Engineer: The target is the putative esterase sll0410 from Synechocystis sp.: MSDSPKPQLPPSPQGDHCLVHQQELEAVTEKWFEIMVRVQPHHTDYGGVVWHGTYLTWLETARVECLRSIGVDFADLVKLGCDLPVVSLALRYHRAIRLGQTAVIKVQMQEIQKVRLEWQNQIVCLETGEPCVTGKITLVAIDPAKGKIMRRLPPVVQEHLLKLRQ

The starting design is a 65-residue minibinder: MRLEKTFVFSDLVSALLIIERQPGGEIDIFFKMFMKNDDVPDSHFEAFHDIMRNIIDYFEEFDNL

Folding the sequences together gives this model.
């Protein structure tokens, strides 16, 4: 999925677009990992407007799926004694998405700074092309058995994460 | 409008949440955990993880200001 064809994304077979893939490459910009969600009634609060908190769950899903696509499964992190909690975020909500519209959730992991994983995030309404949520979310690697920030990522995790930078 | 919450878990661990409506109508959300000396007790990790899961309650509070 993260290895979609360079210029184009494959189509979805359902009424919703499948988790995709690939967007148009820019000459100097790395690709974003994307998922699509058709807004359902349980995502909305008032007359079909997406709940503010729902966006955070979509960003988490996209981040988890992005990591899974390169071999970093959160369930396996527990076995390695590694947890990745969110330790900071700064987001701006620009405009609403409504029931029946499609959210394109885009996440891009930045360069790793020791044990900090900074993510750039965008949510765009597919139908309008307008950005709805933008910002940064930072995770840090924690050793839950010791209750401390790890000094370094487990080597296997670090090796897999290098795939996102290529 | 602005909602600001401070969470104190211990002498070593605290967090700040700010939700603020900008003049143009946008809503900014800022959250940051502060960890002194990299020590985070296990019991505080569970509470910390739940802040992000329960952000909806804080948005509801913000909407009522």
């Amino acid at each position: 999925m993260s290895d979609s064809p360079k210029p184009q994304l494959p189509p979805s077979p359902q009424g919703d677009h499948c988790l995709v893939h690939q967007q148009e490459l820019e000459a100097v910009t790395e690709k974003w990992f994307e998922i699509m969600v058709r807004v359902q009634p349980h995502h909305t609060d008032y007359g079909g407007v997406v709940w503010h908190g729902t966006y955070l769950t979509w960003l988490e899903t996209a981040r988890v799926e992005c990591l899974r696509s390169i071999g970093v499964d959160f369930a396996d992190l527990v076995k390695l004694g590694c947890d990745l909690p969110v330790v900071s975020l700064a987001l701006r909500y620009h405009r609403a998405i409504r029931l029946g519209q499609t959210a394109v959730i885009k996440v891009q992991m930045q360069e790793i700074q020791k044990v900090r994983l900074e993510w750039q995030n965008q949510i765009v309404c597919l139908e309008t092309g307008e950005p709805c949520v933008t910002g940064k979310i930072t995770l840090v690697a924690i050793d839950p058995a010791k209750g401390k920030i790890m000094r370094r990522l487990p080597p296997v995790v670090q090796e897999h994460l290098l795939k996102l930078r290529q | 409008m602005r909602l600001e919450k401070t969470f104190v878990f211990s002498d070593l661990v605290s967090a700040l949440l700010i939700i603020e409506r900008q003049p143009g109508g946008e809503i900014d959300i800022f959250f940051k955990m502060f960890m002194k000396n990299d020590d985070v007790p296990d019991s505080h990790f569970e509470a910390f993880h739940d802040i992000m899961r329960n952000i909806i309650d804080y948005f509801e509070e913000f909407d009522n200001l």

Where do they meet?

Analyst: The binder's third strand pairs with the target strand running from V87 to Y93. A binder loop follows target G147 to I149, and the binder's helix covers target residues including H52, L56, V87 and L89. Every structure and binding outcome here is a computational prediction, not an experimental measurement.

Engineer: The first step is E26->W/M33->W, in the pairing strand. E26 rests against target R92, while M33 touches target V87 and shares a backbone hydrogen bond with it. What happens?

Analyst: The design ranks far worse, so the start remains the baseline. No reliable binding arrangement emerges. Two bulky rings may obstruct strand pairing, but neither can be blamed alone.

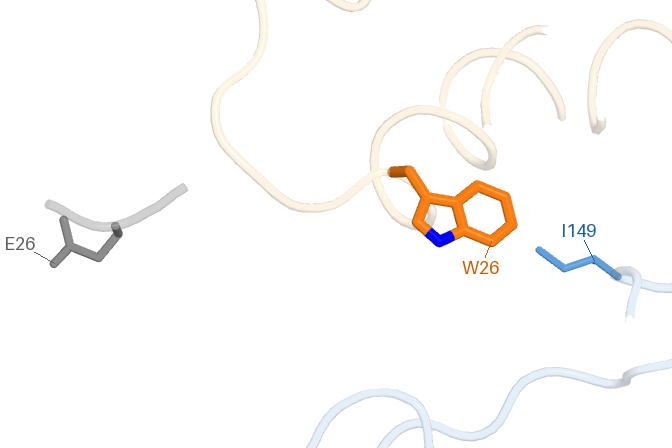
E26->W near target I149, with the old binder overlaid on the new pose, the old side chain gray, the new orange and target residues blue. The close-ups each come from a single predicted structure, whose polar contacts are dashed; some don't hold up in repeat predictions, and the text doesn't count them.

Engineer: What about F31->V? This strand residue touches target V87 and L89 and pairs with the L89 backbone.

Analyst: It is predicted to bind far better and becomes the baseline. Valine keeps both interactions with L89, and binder F30 and F45 now reach target A90 and P85, respectively. A small, beta-branched side chain suits a strand and probably lets its neighbors settle closer.

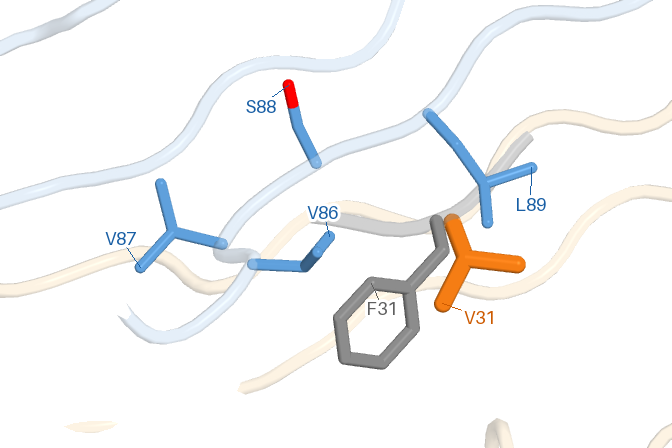
F31->V with target V86, V87, S88 and L89.

Engineer: Next door, binder K32 lies against target S88. How does K32->I fare?

Analyst: It ranks lower and is dropped. Isoleucine still touches S88, but binder D39 loses its salt bridge to target K148, and binder I55 leaves target L56. A polar side chain may better suit the spot beside serine.

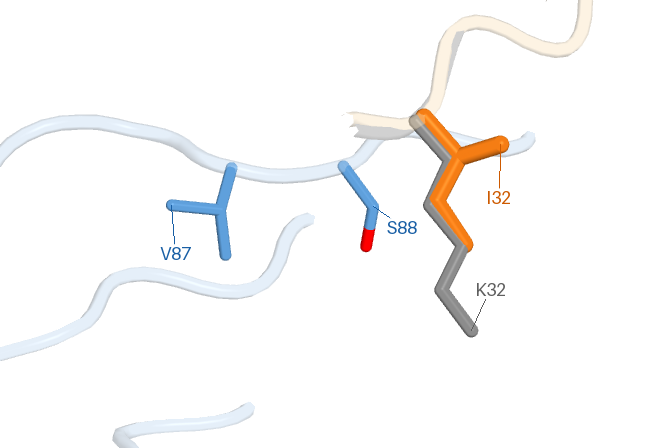
K32->I with target V87 and S88.

Engineer: And M33->L, where methionine meets target V87 through backbone and side chain?

Analyst: It ranks about the same, so methionine stays. Leucine preserves both interactions, suggesting that a similarly sized hydrophobic residue can do the job.

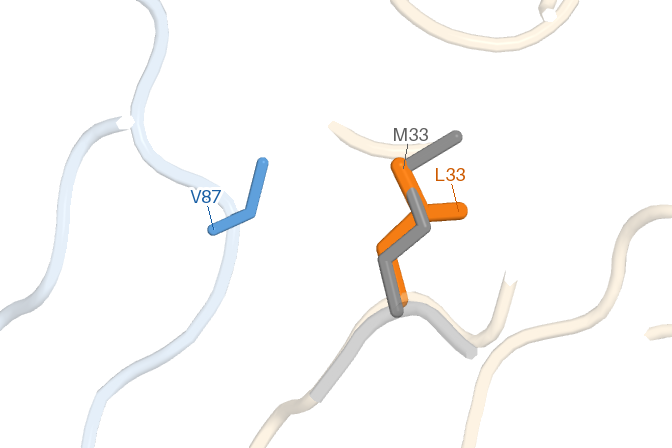
M33->L with target V87.

Engineer: In the strand, binder D28 forms a salt bridge with target R92. What does D28->W do?

Analyst: Predicted binding is weaker, and the baseline stands. Tryptophan lies against R92, and binder E26 takes over the bridge. However, binder V40 loses its backbone bond to target G147, and binder M52 leaves target L89. The large ring may shift the binder.

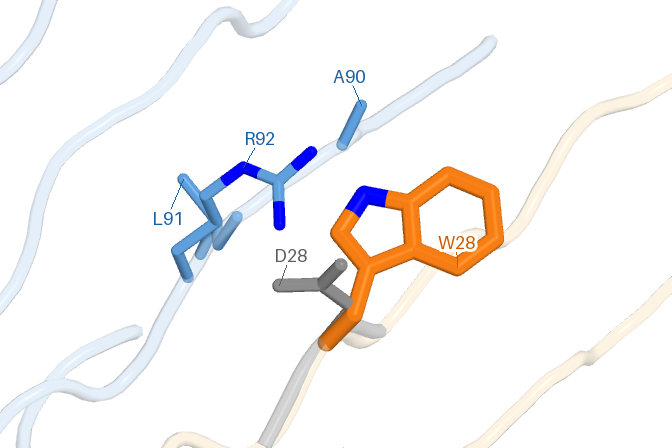
D28->W with target A90, L91 and R92.

Engineer: Next is Q22->E/I29->L. Q22, in the second strand, grazes target R92. I29, in the pairing strand, contacts target L89, L91 and Y93.

Analyst: The pair ranks slightly higher and is carried forward. E22 still only grazes R92, while L29 touches L89 and Y93 and keeps a backbone bond to L91. The contacts don't explain the gain or show which edit supplies it.

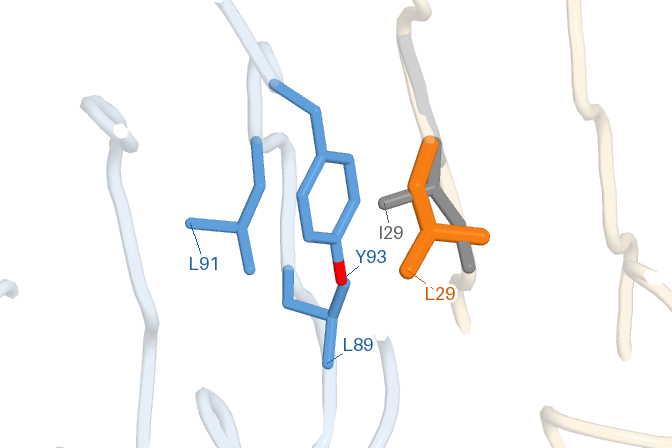
I29->L with target L89, L91 and Y93.

Engineer: How about D28->L/I56->D? D28 bridges to target R92, and I56, in the helix, touches target W51.

Analyst: The ranking is essentially unchanged, and neither is kept. L28 rests on R92. D56 retains W51 and hydrogen-bonds to the backbone of target H52 and G53. Lost packing elsewhere, including binder F48 on target V87, may offset those bonds.

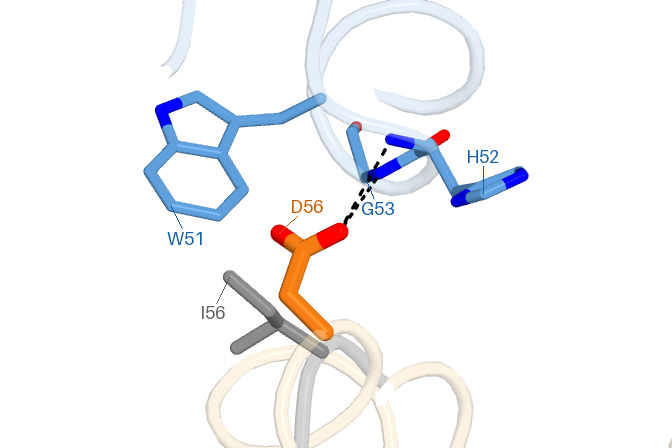
I56->D with target W51, H52 and G53.

Engineer: D28->W/D38->V changes that same salt bridge, plus a loop residue that touches target I149 and bonds to its backbone. The result?

Analyst: It is disfavored by the calculation and set aside. W28 reaches target P5, K6 and P7, but V38 has no stable contact, and the loop also loses its links to target G147 and K148. Loop release may contribute, though tryptophan already ranks worse alone.

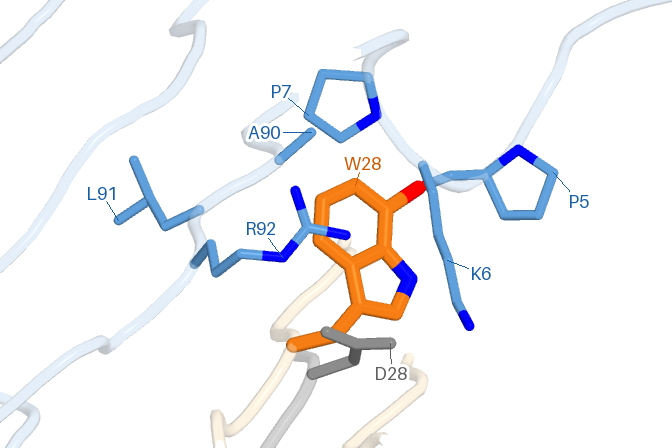
D28->W with target P5, K6, P7, A90, L91 and R92.

Engineer: Consider E26->D/D28->L/M33->L. E26 touches target R92 and H94, D28 bridges to R92, and M33 pairs with target V87.

Analyst: It ranks level with the baseline, which stays. D26 hydrogen-bonds to H94, L28 leans on R92, and L33 holds V87. Strand pairing depends on the backbone, which may explain the tolerance.

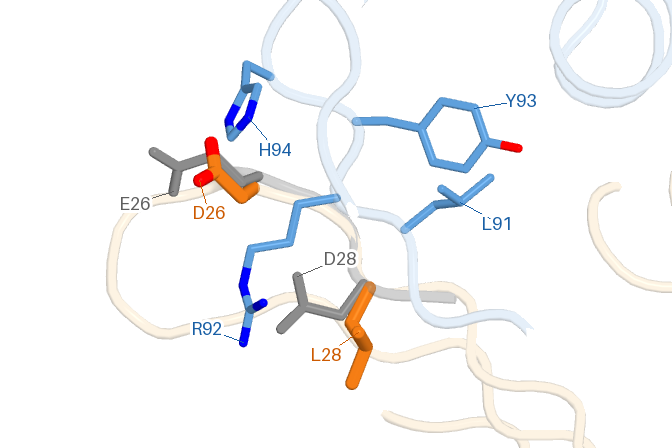
E26->D and D28->L with target L91, R92, Y93 and H94.

Engineer: What of D28->K/K32->Q/V40->H? The old residues supply the bridge to target R92, contact with target S88 and a loop backbone bond to target G147.

Analyst: Predicted binding is far weaker, so all are discarded. K28 puts a positive charge beside R92, Q32 hydrogen-bonds to S88, and H40 has no lasting contact. Repulsion and a loosened loop are plausible causes, but this step cannot separate them.

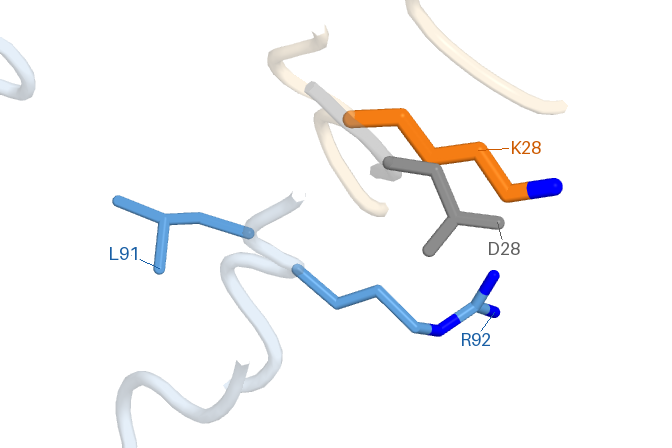
D28->K with target L91 and R92.

Engineer: E22->D/E26->D shortens two acids. E22 brushes target R92, while E26 lies against it and target H94. Does length matter?

Analyst: The rank hardly moves, and the baseline holds. D22 gains a salt bridge to R92 and D26 a hydrogen bond to H94. Such polar contacts may add little because they compete with water.

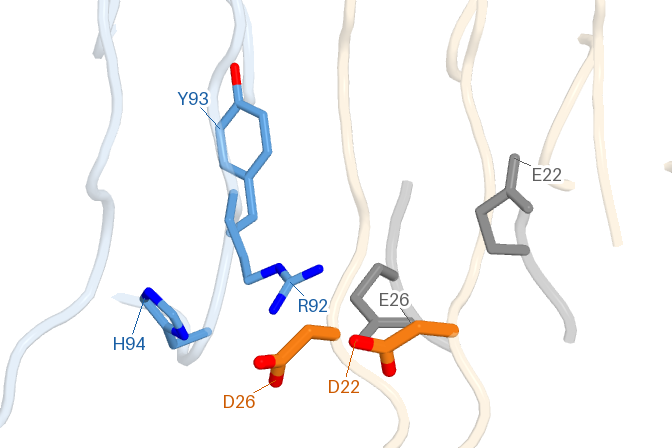
E22->D and E26->D with target R92, Y93 and H94.

Engineer: Then E26->D/D42->V/I56->N? E26 contacts target R92 and H94. In the helix, D42 touches target P144 and I56 target W51.

Analyst: This is predicted to bind slightly better and becomes the baseline. Those contacts persist, while D26 hydrogen-bonds to H94 and N56 to the backbone of target G53. Binder F45 and I55 gain contact with target V87 and L56, respectively. Valine may suit the nonpolar proline ring, but no edit earns the credit alone.

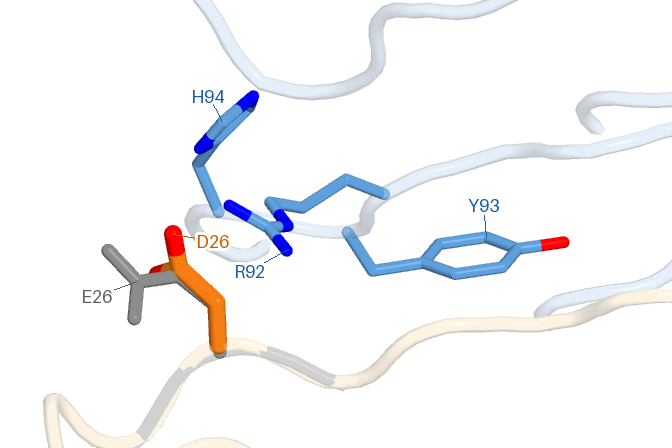
E26->D with target R92, Y93 and H94.

Engineer: Now I27->F/V42->M/F59->Y. I27 pairs with the backbone of target Y93, V42 touches target P144, and F59, in the helix, meets target H52 and Y93.

Analyst: It ranks far lower and is not kept. The prediction cannot place the binder with confidence. All three side chains grow, so crowding is possible, but there are no dependable contacts to confirm it.

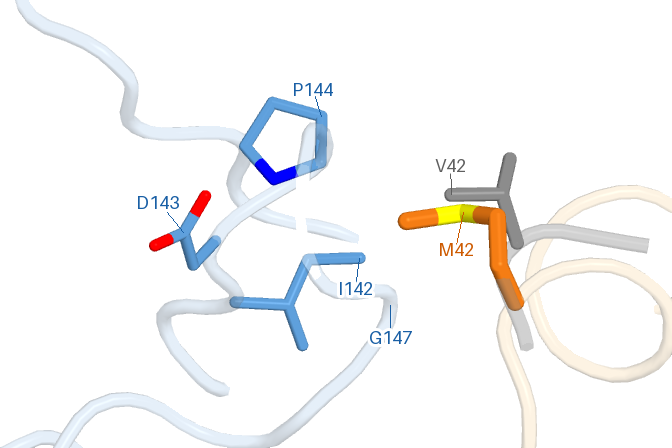
V42->M with target I142, D143, P144 and G147.

Engineer: And I27->F/D38->I/V42->I? Their present partners are target Y93, I149 and P144, respectively.

Analyst: Predicted binding is about the same, leaving the baseline in place. Each keeps its partner, and I38 preserves the loop's backbone bond, so aspartate seems dispensable there. F27 is tolerated here, which shifts suspicion in the previous step toward binder M42, Y59 or the combination.

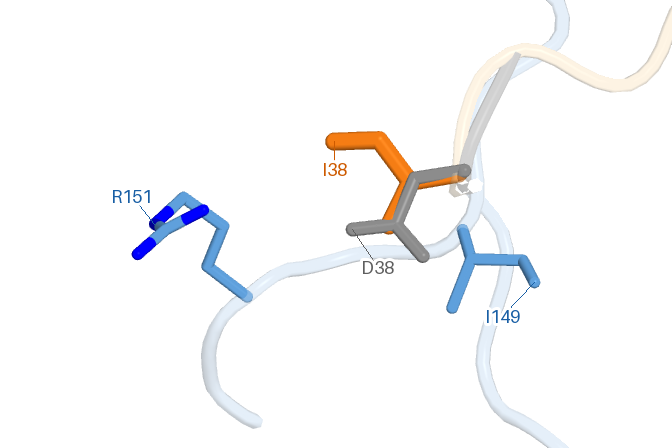
D38->I with target I149 and R151.

Engineer: What does D28->L do alone, in place of the salt bridge to target R92?

Analyst: It ranks about equally, and aspartate stays. Leucine lies against R92, perhaps trading charge attraction for contact with arginine's hydrocarbon stem. Losing the bridge is therefore unlikely to explain tryptophan's penalty by itself.

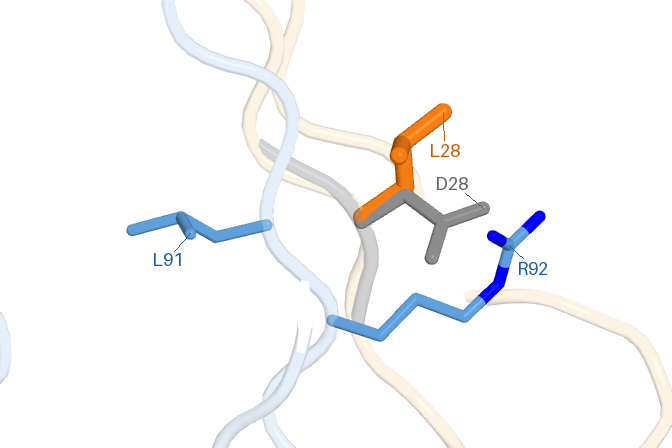
D28->L with target L91 and R92.

Engineer: Take D28->L/M33->L/M35->R. D28 bridges to target R92, M33 holds target V87, and M35, further along the strand, touches target V87 and I149.

Analyst: The calculation favors neither design, so the baseline remains. Both leucines keep their partners. R35 retains I149 but sits near the like charge of target R116, and binder D39 loses its bridge to target K148. The contacts don't explain why this costs so little.

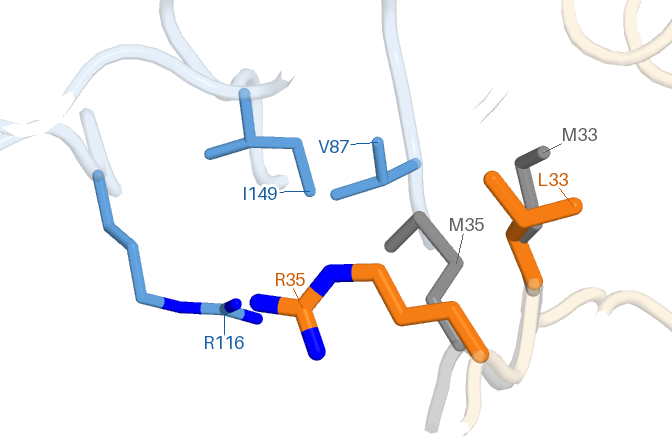
M33->L and M35->R with target V87, R116 and I149.

Engineer: How does D26->Y/I27->E/F59->T compare? D26 contacts target R92 and H94, I27 pairs with target Y93, and F59 touches target H52 and Y93.

Analyst: It ranks much the same and is not adopted. Y26 keeps its packing without the H94 hydrogen bond, and T59 touches only H52. E27 adds a hydrogen bond and packing with H52, which may compensate.

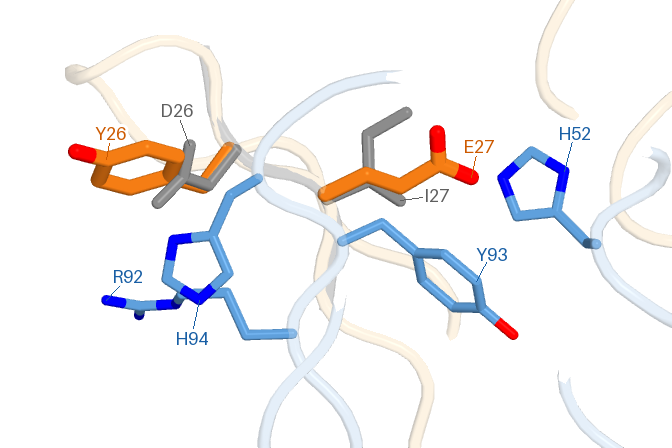
D26->Y and I27->E with target H52, R92, Y93 and H94.

Engineer: What about V13->T/D28->L/N56->D? V13, in the second strand, has no consistent target contact. D28 bridges to target R92, and N56 touches target W51 and bonds to target G53.

Analyst: There is no clear change in rank, and none is kept. T13 stays clear of the target, L28 rests on R92, and D56 adds a bond to the backbone of target H52. The cost of pulling a charge from water may cancel that gain.

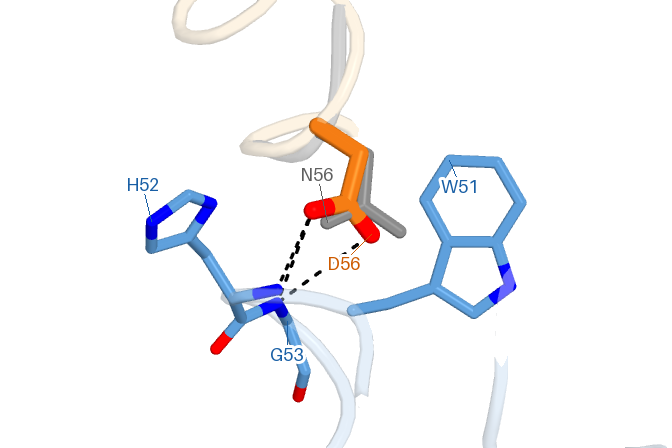
N56->D with target W51, H52 and G53.

Engineer: Which design is best overall?

Analyst: The one carrying Q22->E/E26->D/I29->L/F31->V/D42->V/I56->N, which is predicted to bind far better than the start, with a confidently modelled interface: MRLEKTFVFSDLVSALLIIEREPGGDIDLFVKMFMKNDDVPVSHFEAFHDIMRNINDYFEEFDNL

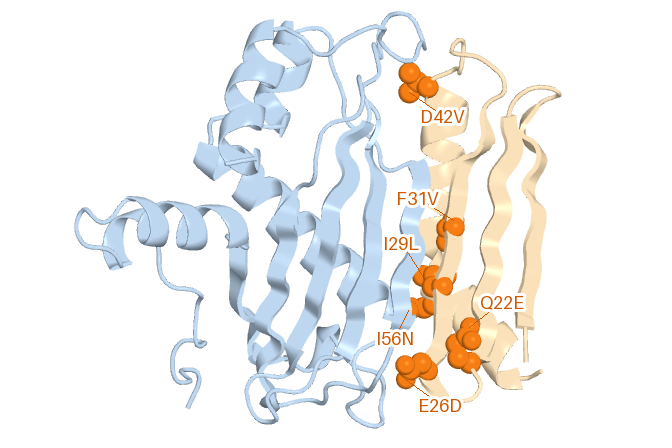
The final complex, with the target pale blue, the binder pale orange and side chains that differ from the start as orange spheres.

Engineer: So what does this target want from a binder?

Analyst: The predictions favor a strand whose positions 27, 29, 31 and 33 pair with the backbone of target Y93, L91, L89 and V87. Valine rather than phenylalanine at 31 is the clearest preference, alongside medium hydrophobic residues at 29 and 33. They also favor keeping the backbone bonds from binder loop positions 38 and 40 to target I149 and G147.

In the favored helix, binder F45, F48, M52 and I55 cover nonpolar target surface, V42 meets target P144, and N56 offers a hydrogen bond. Binder position 28 accepts aspartate or leucine, and extra polar contacts near target R92 bring no clear gain.

The calculation disfavors tryptophan at 28 and isoleucine at 32. With less certainty, because these edits come in groups, it also argues against lysine at 28, histidine at 40, paired tryptophans at 26 and 33, and combining phenylalanine at 27 with methionine at 42 and tyrosine at 59.